# Substitutions in a minibinder against LptB

A loop phenylalanine, with a tyrosine directly beside it, marks the site examined here on LptB from Actinomycetota, the lipopolysaccharide export system ATP-binding protein. The binder is a helical miniprotein of 94 residues. All structures and effects on binding come from computation, not from measurement.

Target sequence: MSVLEIDHLTIRFGGITALNDVSLRAGEWEIVGIIGPNGAGKTTLFNCITGFYSPTAGRVRYRGTDITEMAVHRRTALGIGRTFQNVGLVKNASVAENLATAQHLQVSYDPWAGIAGGPSTFTEERRLSERSQLILDLLDLRHVSRERVADLPYGVLKKVEIAAVLATDPDLLLLDEPGSGMGPEEALALGDTLLELRKEFGLSIVMIDHHVPLVTRVSDYVYCLNFGEVLAEGKPDDVRRHPEVARAYLGIDPEPESEPEPLAESTLVLPRVGGER

Starting binder sequence: MSEQEVAEAVLDFFENTEETPQETAEEIVELSGGKLTAEEAEEKYMQFYMMLLTIAALGRLGKERLYELAMEQLKELLAENPVLKEFFEKAAER

Predicted structure:
């Protein structure tokens, strides 16, 4: 069952088409990877999903509901969470304070939410505290919970960004280059953590990153974007080995698909709009 | 203006604006005199947007210390990005 469905999504900025007829799906409890060179349309796609961009054509559906015209904060209230490259964190506050703030963001946007002070408030506060501690444990952030966000090394800060989004209790987690700025071993360790978070919180995850080893390690399905179009899709290893994917990262014009793998693993990764999930 | 009044004004601004975030980013590009790309303007607007929502949340929650820290951070963002400051001032006139 699909949690996210993107159907024929097109967006233009003036005369430039940033996404052209992009279709993709993410299933419930799946990790879907989106790779491609810088400028391929990955961030533009996330902006369309979260509502920061209004597409020129096509639809975005979440759990069967067409959200294409829905405002950003309303999509967040439905359970779509996205990391924002260091934005939204109070830098001079502690990690723990930022998680506590994030836990209340949805409540603060709804005038009637958090009619707090009822008997369930104490139970809710304990549940939120236990969730926050679990998040810190799984992301290996307990030891910095009292540190100012401003004082954190970049790799630790990336984990705090994930923690803050998880604190909002999302169903669909959009990760924007979570491995950026990490060394290879650190990025792969993050991959292992993402697998555990998916299991522990029952998450569906869509991840954009140019770090192919991270994406292929954790993803159940991968799309490669290039020039705003789906270039290839399929199982991680098939997409990783696709000759056109390698050429896109080098800026080399693609050749016909006459260069398949020599082994059984050379099953062609066919470009697909919408995927087969 | 009290923390709660700021929070209400921020939320009211985002609920009543007719511009999409995309249109807002385009306006910021124009205000920059074309010095910012659309992607750069969108990133800066996203920072501004998220800080305002965080400030509104903290004001409603009565977290005075955290509210002040977030307000200082917003002031620094605007000082580093005069285009955002100009945009916000023009938007407040509407």
């Amino acid at each position: 069952m699909s949690v996210l469905e993107i159907d024929h999504l097109t967006i233009r900025f003036g005369g430039i088409t940033a996404l052209n007829d992009v279709s993709l799906r993410a299933g419930e409890w799946e990790i879907v990877g989106i790779i491609g060179p810088n400028g391929a349309g990955k961030t533009t796609l996330f902006n369309c999903i979260t509502g920061f961009y209004s597409p020129t054509a096509g639809r975005v559906r979440y759990r069967g509901t067409d959200i294409t015209e829905m405002a950003v904060h309303r999509r967040t209230a439905l359970g779509i969470g996205r990391t924002f490259q260091n934005v939204g964190l109070v830098k001079n506050a502690s990690v723990a304070e930022n998680l506590a703030t994030a836990q209340h963001l949805q409540v603060s946007y709804d005038p009637w939410a958090g009619i707090a002070g009822g008997p369930s408030t104490f139970t809710e506060e304990r549940r939120l505290s236990e969730r926050s501690q679990l998040i810190l444990d799984l992301l290996d952030l307990r030891h910095v919970s009292r540190e100012r966000v401003a004082d954190l090394p970049y790799g630790v800060l990336k984990k705090v960004e994930i923690a803050a989004v998880l604190a909002t209790d999302p169903d669909l987690l959009l990760l924007d280059e979570p491995g950026s700025g990490m060394g290879p071993e650190e990025a792969l360790a993050l991959g292992d953590t993402l697998l555990e978070l998916r299991k522990e919180f029952g998450l569906s995850i869509v991840m954009i990153d140019h770090h192919v080893p991270l994406v292929t390690r954790v993803s159940d399905y991968v799309y490669c974007l290039n020039f705003g179009e789906v270039l290839a899709e399929g199982k991680p290893d098939d997409v990783r080995r696709h000759p056109e994917v390698a050429r896109a990262y080098l800026g080399i014009d693609p050749e016909p698909e006459s260069e398949p793998e020599p082994l059984a693993e050379s099953t062609l990764v066919l470009p697909r709009v919408g995927g087969e999930r | 203006m009290s923390e709660q009044e700021v929070a209400e004004a921020v939320l009211d601004f985002f609920e009543n604006t007719e511009e999409t975030p995309q249109e807002t980013a385009e306006e910021i590009v124009e205000l920059s005199g074309g010095k910012l790309t659309a992607e750069e303007a969108e990133e800066k607007y996203m920072q501004f947007y998220m800080m305002l929502l965080t400030i509104a949340a903290l004001g409603r929650l009565g977290k005075e210390r955290l509210y002040e820290l977030a307000m200082e951070q917003l002031k620094e963002l605007l000082a580093e990005n005069p285009v955002l400051k100009e945009f916000f001032e023009k938007a407040a006139e509407r």

Initially, binder helices 2 and 3 cover that aromatic pair, target F52 and Y53. Helix 3 continues past target F84 toward T101 and H104, while helix 4 lies along the target loop from L89 to A93. Each candidate is made from the incumbent, the best design so far, and is compared with it. Substitutions always refer to the binder.

## The aromatic patch and the K91 loop

As far as predicted binding goes, M46->R/Q73->L is strongly detrimental. In the incumbent, binder M46 rests against target F52 and F84, and binder Q73 hydrogen-bonds to the backbone of target L89 and K91. The candidate cannot be placed reliably on the target. A charge among aromatic rings and a leucine side chain unable to hydrogen-bond are both plausible causes.

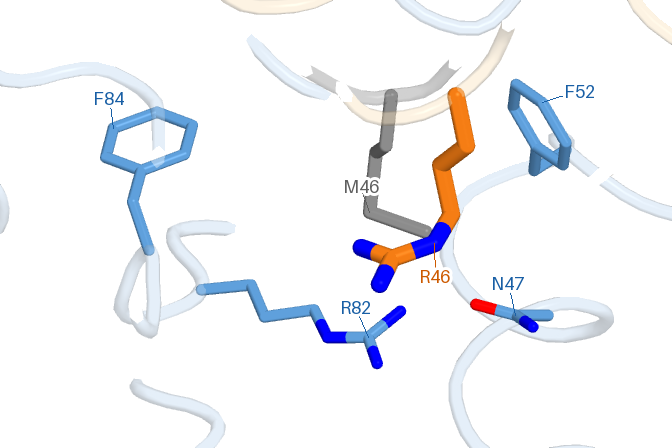
M46->R beside target N47, F52, R82 and F84, with the old side chain in gray, the new one in orange and target residues in blue. Throughout, dashed lines are the polar contacts of just the one model drawn; the description keeps to bonds found in a majority of the models.

After P21->G/L69->M, the predicted affinity is about the same. Glycine trades the proline's packing against target F52 for a backbone hydrogen bond to it, and methionine covers target N92 and A93 as leucine does. Binder E15 loses its links to target H73 and R74, with no evident net cost. The starting design remains the incumbent.

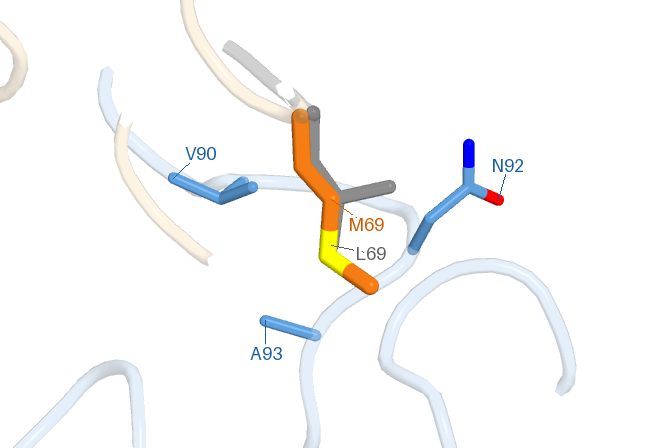
L69->M with target V90, N92 and A93.

The M50->V/T54->S candidate is predicted to perform on par with the incumbent and is set aside. Binder position 50 moves its contact from target V87 to F84 and G88. Serine retains a hydroxyl and with it the hydrogen bond to the target G88 backbone, which suggests that the threonine methyl group adds little.

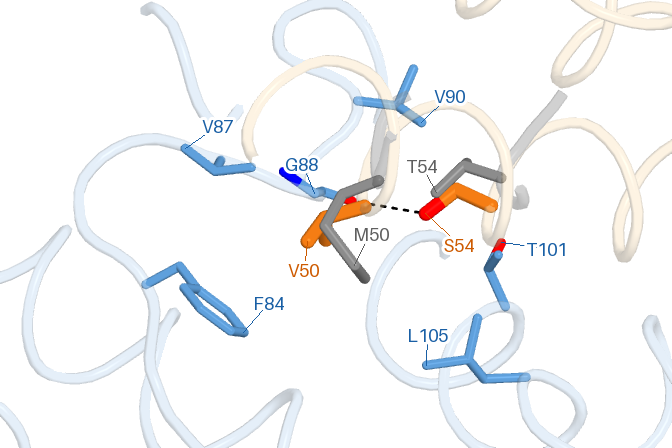
M50->V/T54->S near target F84, V87 and G88.

With L58->K/L66->K introduced, the modelled affinity falls sharply. The two binder leucines lie against target T101 and E97, respectively, and no dependable model of the complex emerges with the lysines. Losing both nonpolar side chains while adding two charges may be too costly, but neither substitution can be blamed individually.

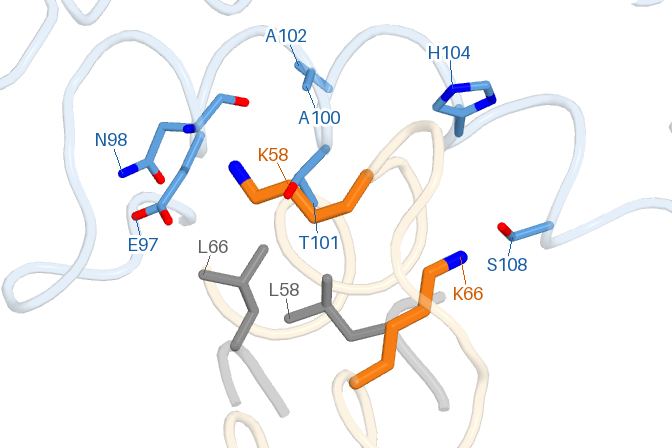
L58->K/L66->K laid onto the incumbent's pose, near target E97, T101 and H104.

## The Y109 edge and neighboring surfaces

For predicted binding, L53->A/R60->M is neutral, and the incumbent stands. Alanine gives up the leucine's contact with target Y109. Methionine replaces the arginine's hydrogen bond to the target S108 backbone with packing against I115. The original contacts along this edge therefore appear dispensable.

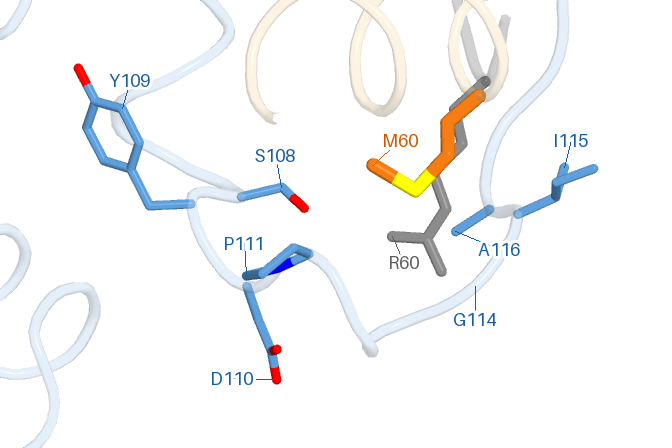
R60->M with target S108, Y109 and I115.

After M46->Q/R60->A, the computed affinity is essentially unchanged. Binder Q46 stays against target F52 and adds a hydrogen bond to N47, though without the methionine's F84 contact. Binder A60 loses the bond to target S108 and only grazes G114 and I115. Gains and losses may cancel, or each may be small. The pair is not retained.

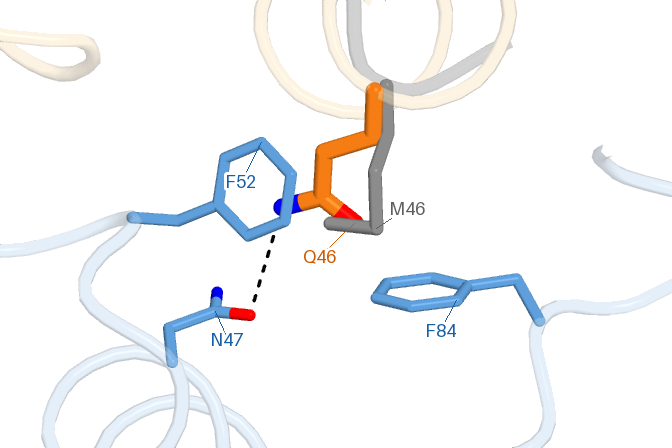
M46->Q with target N47, F52 and F84.

The L11->Q/L69->W candidate is predicted to perform worse than the incumbent. Binder L11 scarcely reaches the target, whereas glutamine hydrogen-bonds to the backbone of target V107 and Y109. Tryptophan lies over target V90, K91 and N92 instead of N92 and A93. The binder shifts, and its Y49 leaves target V72. Accommodating the large ring or the new bonds may compromise the fit elsewhere.

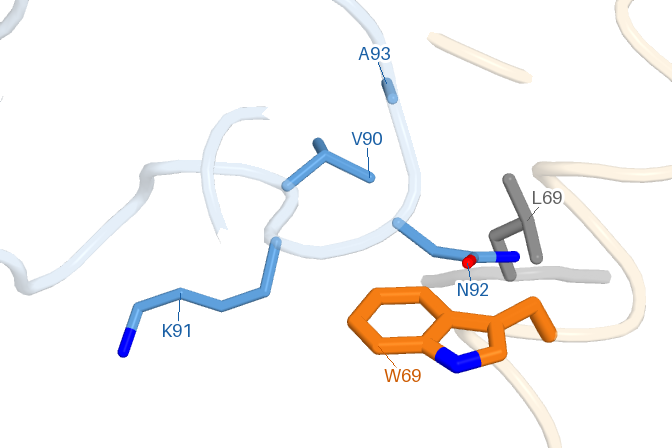
L69->W along target V90, K91, N92 and A93.

## The F52 loop and the T101 helix

With Q22->M/Q73->P introduced, the predicted affinity drops steeply. Methionine preserves the contacts of binder Q22 with target F13, F52 and Y53. Proline loses the hydrogen bonds to the backbone of target L89 and K91, and binder T54 loses its bond to target G88. Q73->P is the likelier cause, since proline removes the side-chain amide and can also distort a helix.

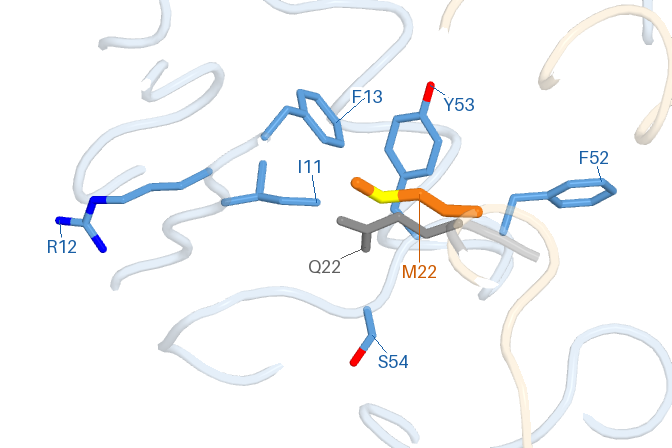
Q22->M with target F13, F52 and Y53.

In terms of predicted binding, E42->M/M46->Q is beneficial, and this candidate becomes the incumbent. Binder M42 contacts both target F52 and Y53, where glutamate reaches only Y53. Binder Q46 hydrogen-bonds to target N47 while keeping the packing against F52 and F84. An uncharged, flexible side chain at 42 probably suits the rings better than a carboxylate, while the amide at 46 serves their polar neighbor. Neither substitution is tested alone, so the credit belongs to the pair.

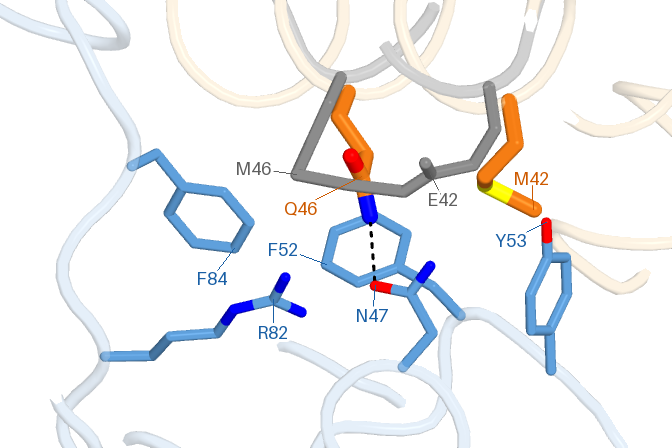
E42->M/M46->Q among target N47, F52, Y53 and F84.

After Q22->M/L66->K, the expected affinity is about that of the new incumbent, which stays. Methionine spreads over target I11, F13, Y53 and S54 but gives up hydrogen bonds to the F52 and S54 backbone. Lysine lies against target E97 as leucine does. Its tolerance here suggests that L66->K alone does not account for the poor showing of the double lysine candidate.

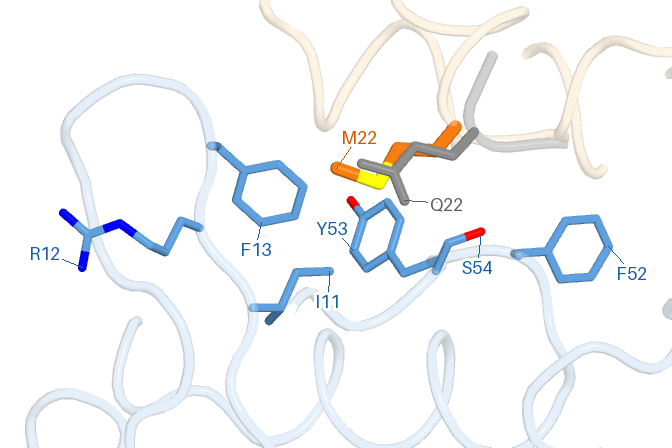
Q22->M with target I11, F13, Y53 and S54.

The A38->L/L58->R candidate is predicted to outperform the incumbent and replaces it. Binder A38 hardly reaches target Y53, whereas leucine packs against both F13 and Y53. Arginine only brushes target V90 and T101. Elsewhere, binder Y45 gains contact with target F52, and binder L53 with target L105. Fuller coverage of the aromatic patch is a reasonable explanation, although the two substitutions are not separated.

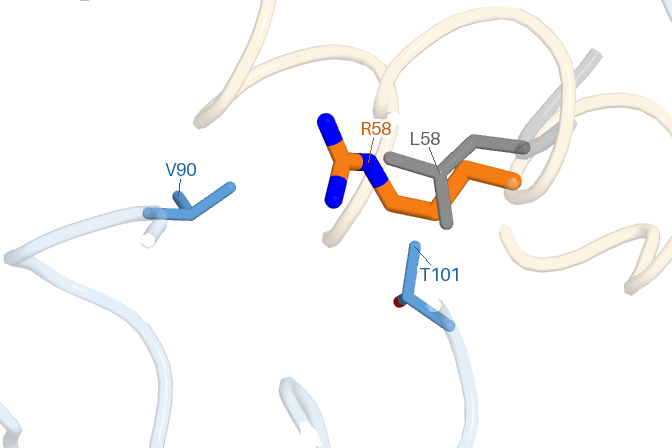
L58->R near target V90 and T101.

With Y45->F/R58->E introduced, the modelled affinity holds steady, and neither substitution is kept. Phenylalanine lacks the tyrosine's stable contact with target F52. Glutamate hydrogen-bonds to target T101 and H104, engaging a helix that arginine only skims. A gain there may offset a loss at the aromatic patch.

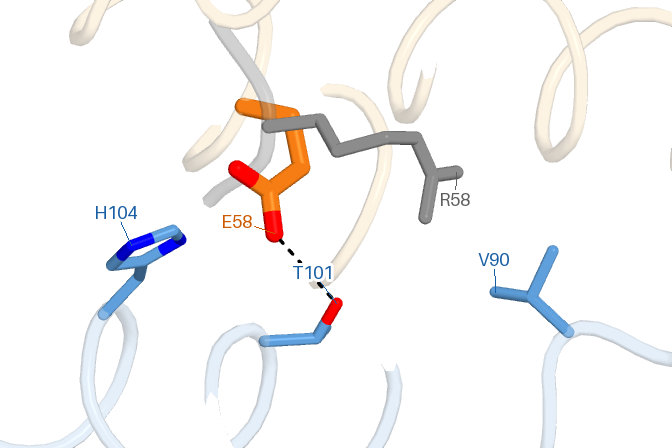
R58->E with target V90, T101 and H104.

## Where binder helix 2 meets target F52

As far as computed binding goes, P21->Y/Q47->Y is strongly detrimental. The tyrosines keep the partners of the residues they replace, target F52 and V87, respectively. The losses lie elsewhere: binder Q22 no longer forms a backbone hydrogen bond with target F52, and binder Q22 and L38 both leave target Y53. The compact, rigid proline may help seat helix 2, though a contribution from position 47 cannot be excluded.

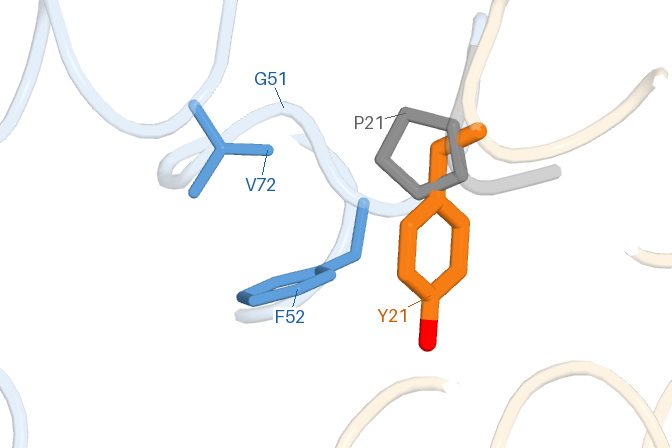
P21->Y with target G51, F52 and V72.

After P21->M/Y49->V, the predicted affinity is much lower. Both positions still touch target F52, but valine lacks the tyrosine's contact with V72. The binder shifts, breaking contacts between its Q22, L38 and M42 and the target's aromatic pair. Because glycine is tolerated at binder position 21, added bulk there is a likelier problem than the absence of proline. Removing the ring at 49 may also matter.

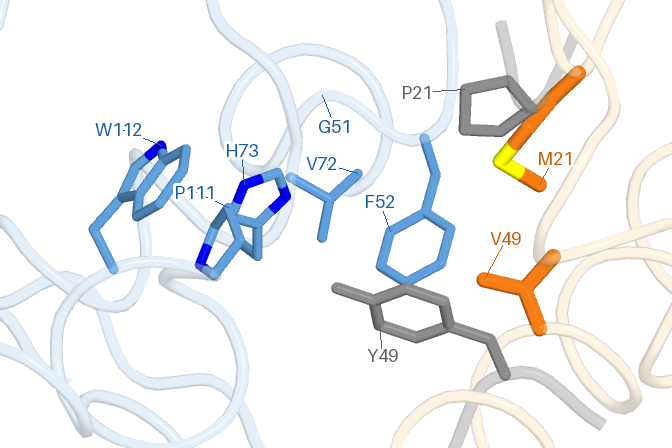
P21->M/Y49->V near target G51, F52 and V72.

## Around target T101, L105 and V90

The L52->Y/R58->Q candidate performs better than the incumbent in the predictions, and both substitutions are carried forward. Glutamine packs against target T101 and hydrogen-bonds to it, replacing the arginine's glancing contact. Binder A70 also gains contact with target V90, while binder L53 loosens from target L105. A neutral amide plausibly suits the threonine hydroxyl. Binder position 52 has no stable target contact before or after, so the contacts do not explain any part it plays.

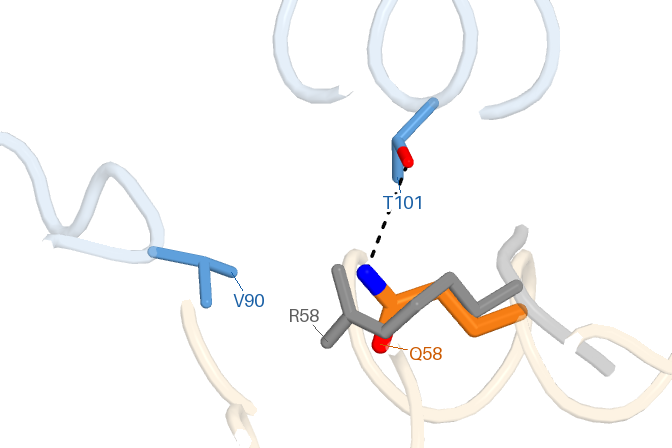
R58->Q with target V90 and T101.

With Q22->M/L53->I introduced, the computed affinity stays level, and the incumbent is unchanged. Methionine again covers target I11, F13, Y53 and S54, exchanging the hydrogen bond to S54 for a backbone bond with F52. Isoleucine makes firmer contact with target L105 than leucine does. Additional packing at these positions brings no evident net advantage.

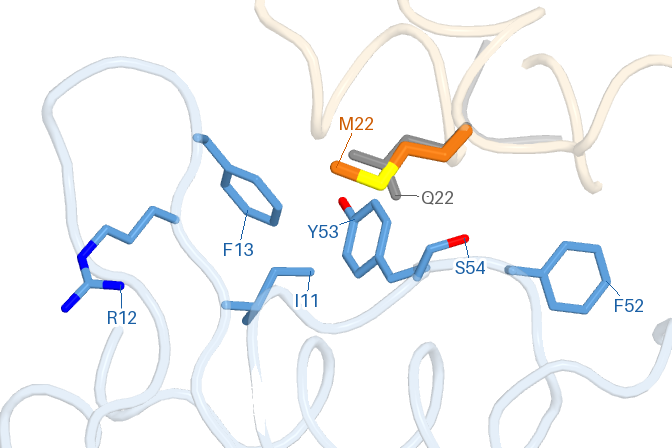
Q22->M beside target I11, F13, F52, Y53 and S54.

For predicted binding, A70->T/E76->D is neutral, and the pair is not adopted. Threonine rests against target V90 as alanine does. Aspartate, shorter by one methylene group, loses the glutamate's salt bridge with target K91, which suggests that this ion pair contributes little.

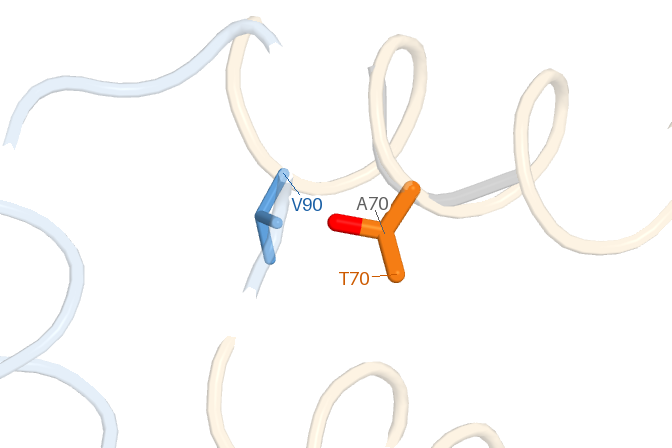
A70->T beside target V90.

## The interface as a whole

The best design carries A38->L/E42->M/M46->Q/L52->Y/L58->Q relative to the start. It is predicted to bind far better than the starting design, and its interface is modelled with confidence.

Final binder sequence: MSEQEVAEAVLDFFENTEETPQETAEEIVELSGGKLTLEEAMEKYQQFYMMYLTIAAQGRLGKERLYELAMEQLKELLAENPVLKEFFEKAAER

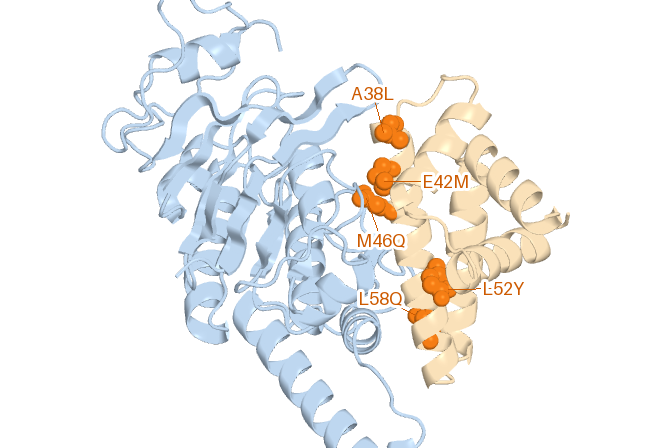
The whole final complex, with the target in pale blue, the binder in pale orange and side chains that differ from the start as orange spheres.

The predictions favor broad, uncharged coverage of target F13, F52, Y53 and F84. Leucine at binder position 38 and methionine at 42 supply it, together with binder P21, Y45, Y49 and M50. Neutral amides are favored where the target offers polar partners: binder Q46 for target N47, binder Q58 for target T101, and binder Q73 for the backbone of target L89 and K91. Because substitutions come in pairs, these individual preferences are inferences.

The predictions allow latitude at binder positions 22, 50, 53, 60 and 70, and place little apparent weight on the salt bridges of binder E15 and E76. They disfavor candidates with a bulky side chain at 21, arginine at 46, lysines at both 58 and 66, or leucine or proline at 73. Tryptophan at 69 and valine at 49 also warrant caution, as do glutamine at 11 and tyrosine at 47. Overall, they favor a binder that keeps position 21 compact, fills the space over the aromatic patch with nonpolar side chains, and meets the target's polar groups with glutamines.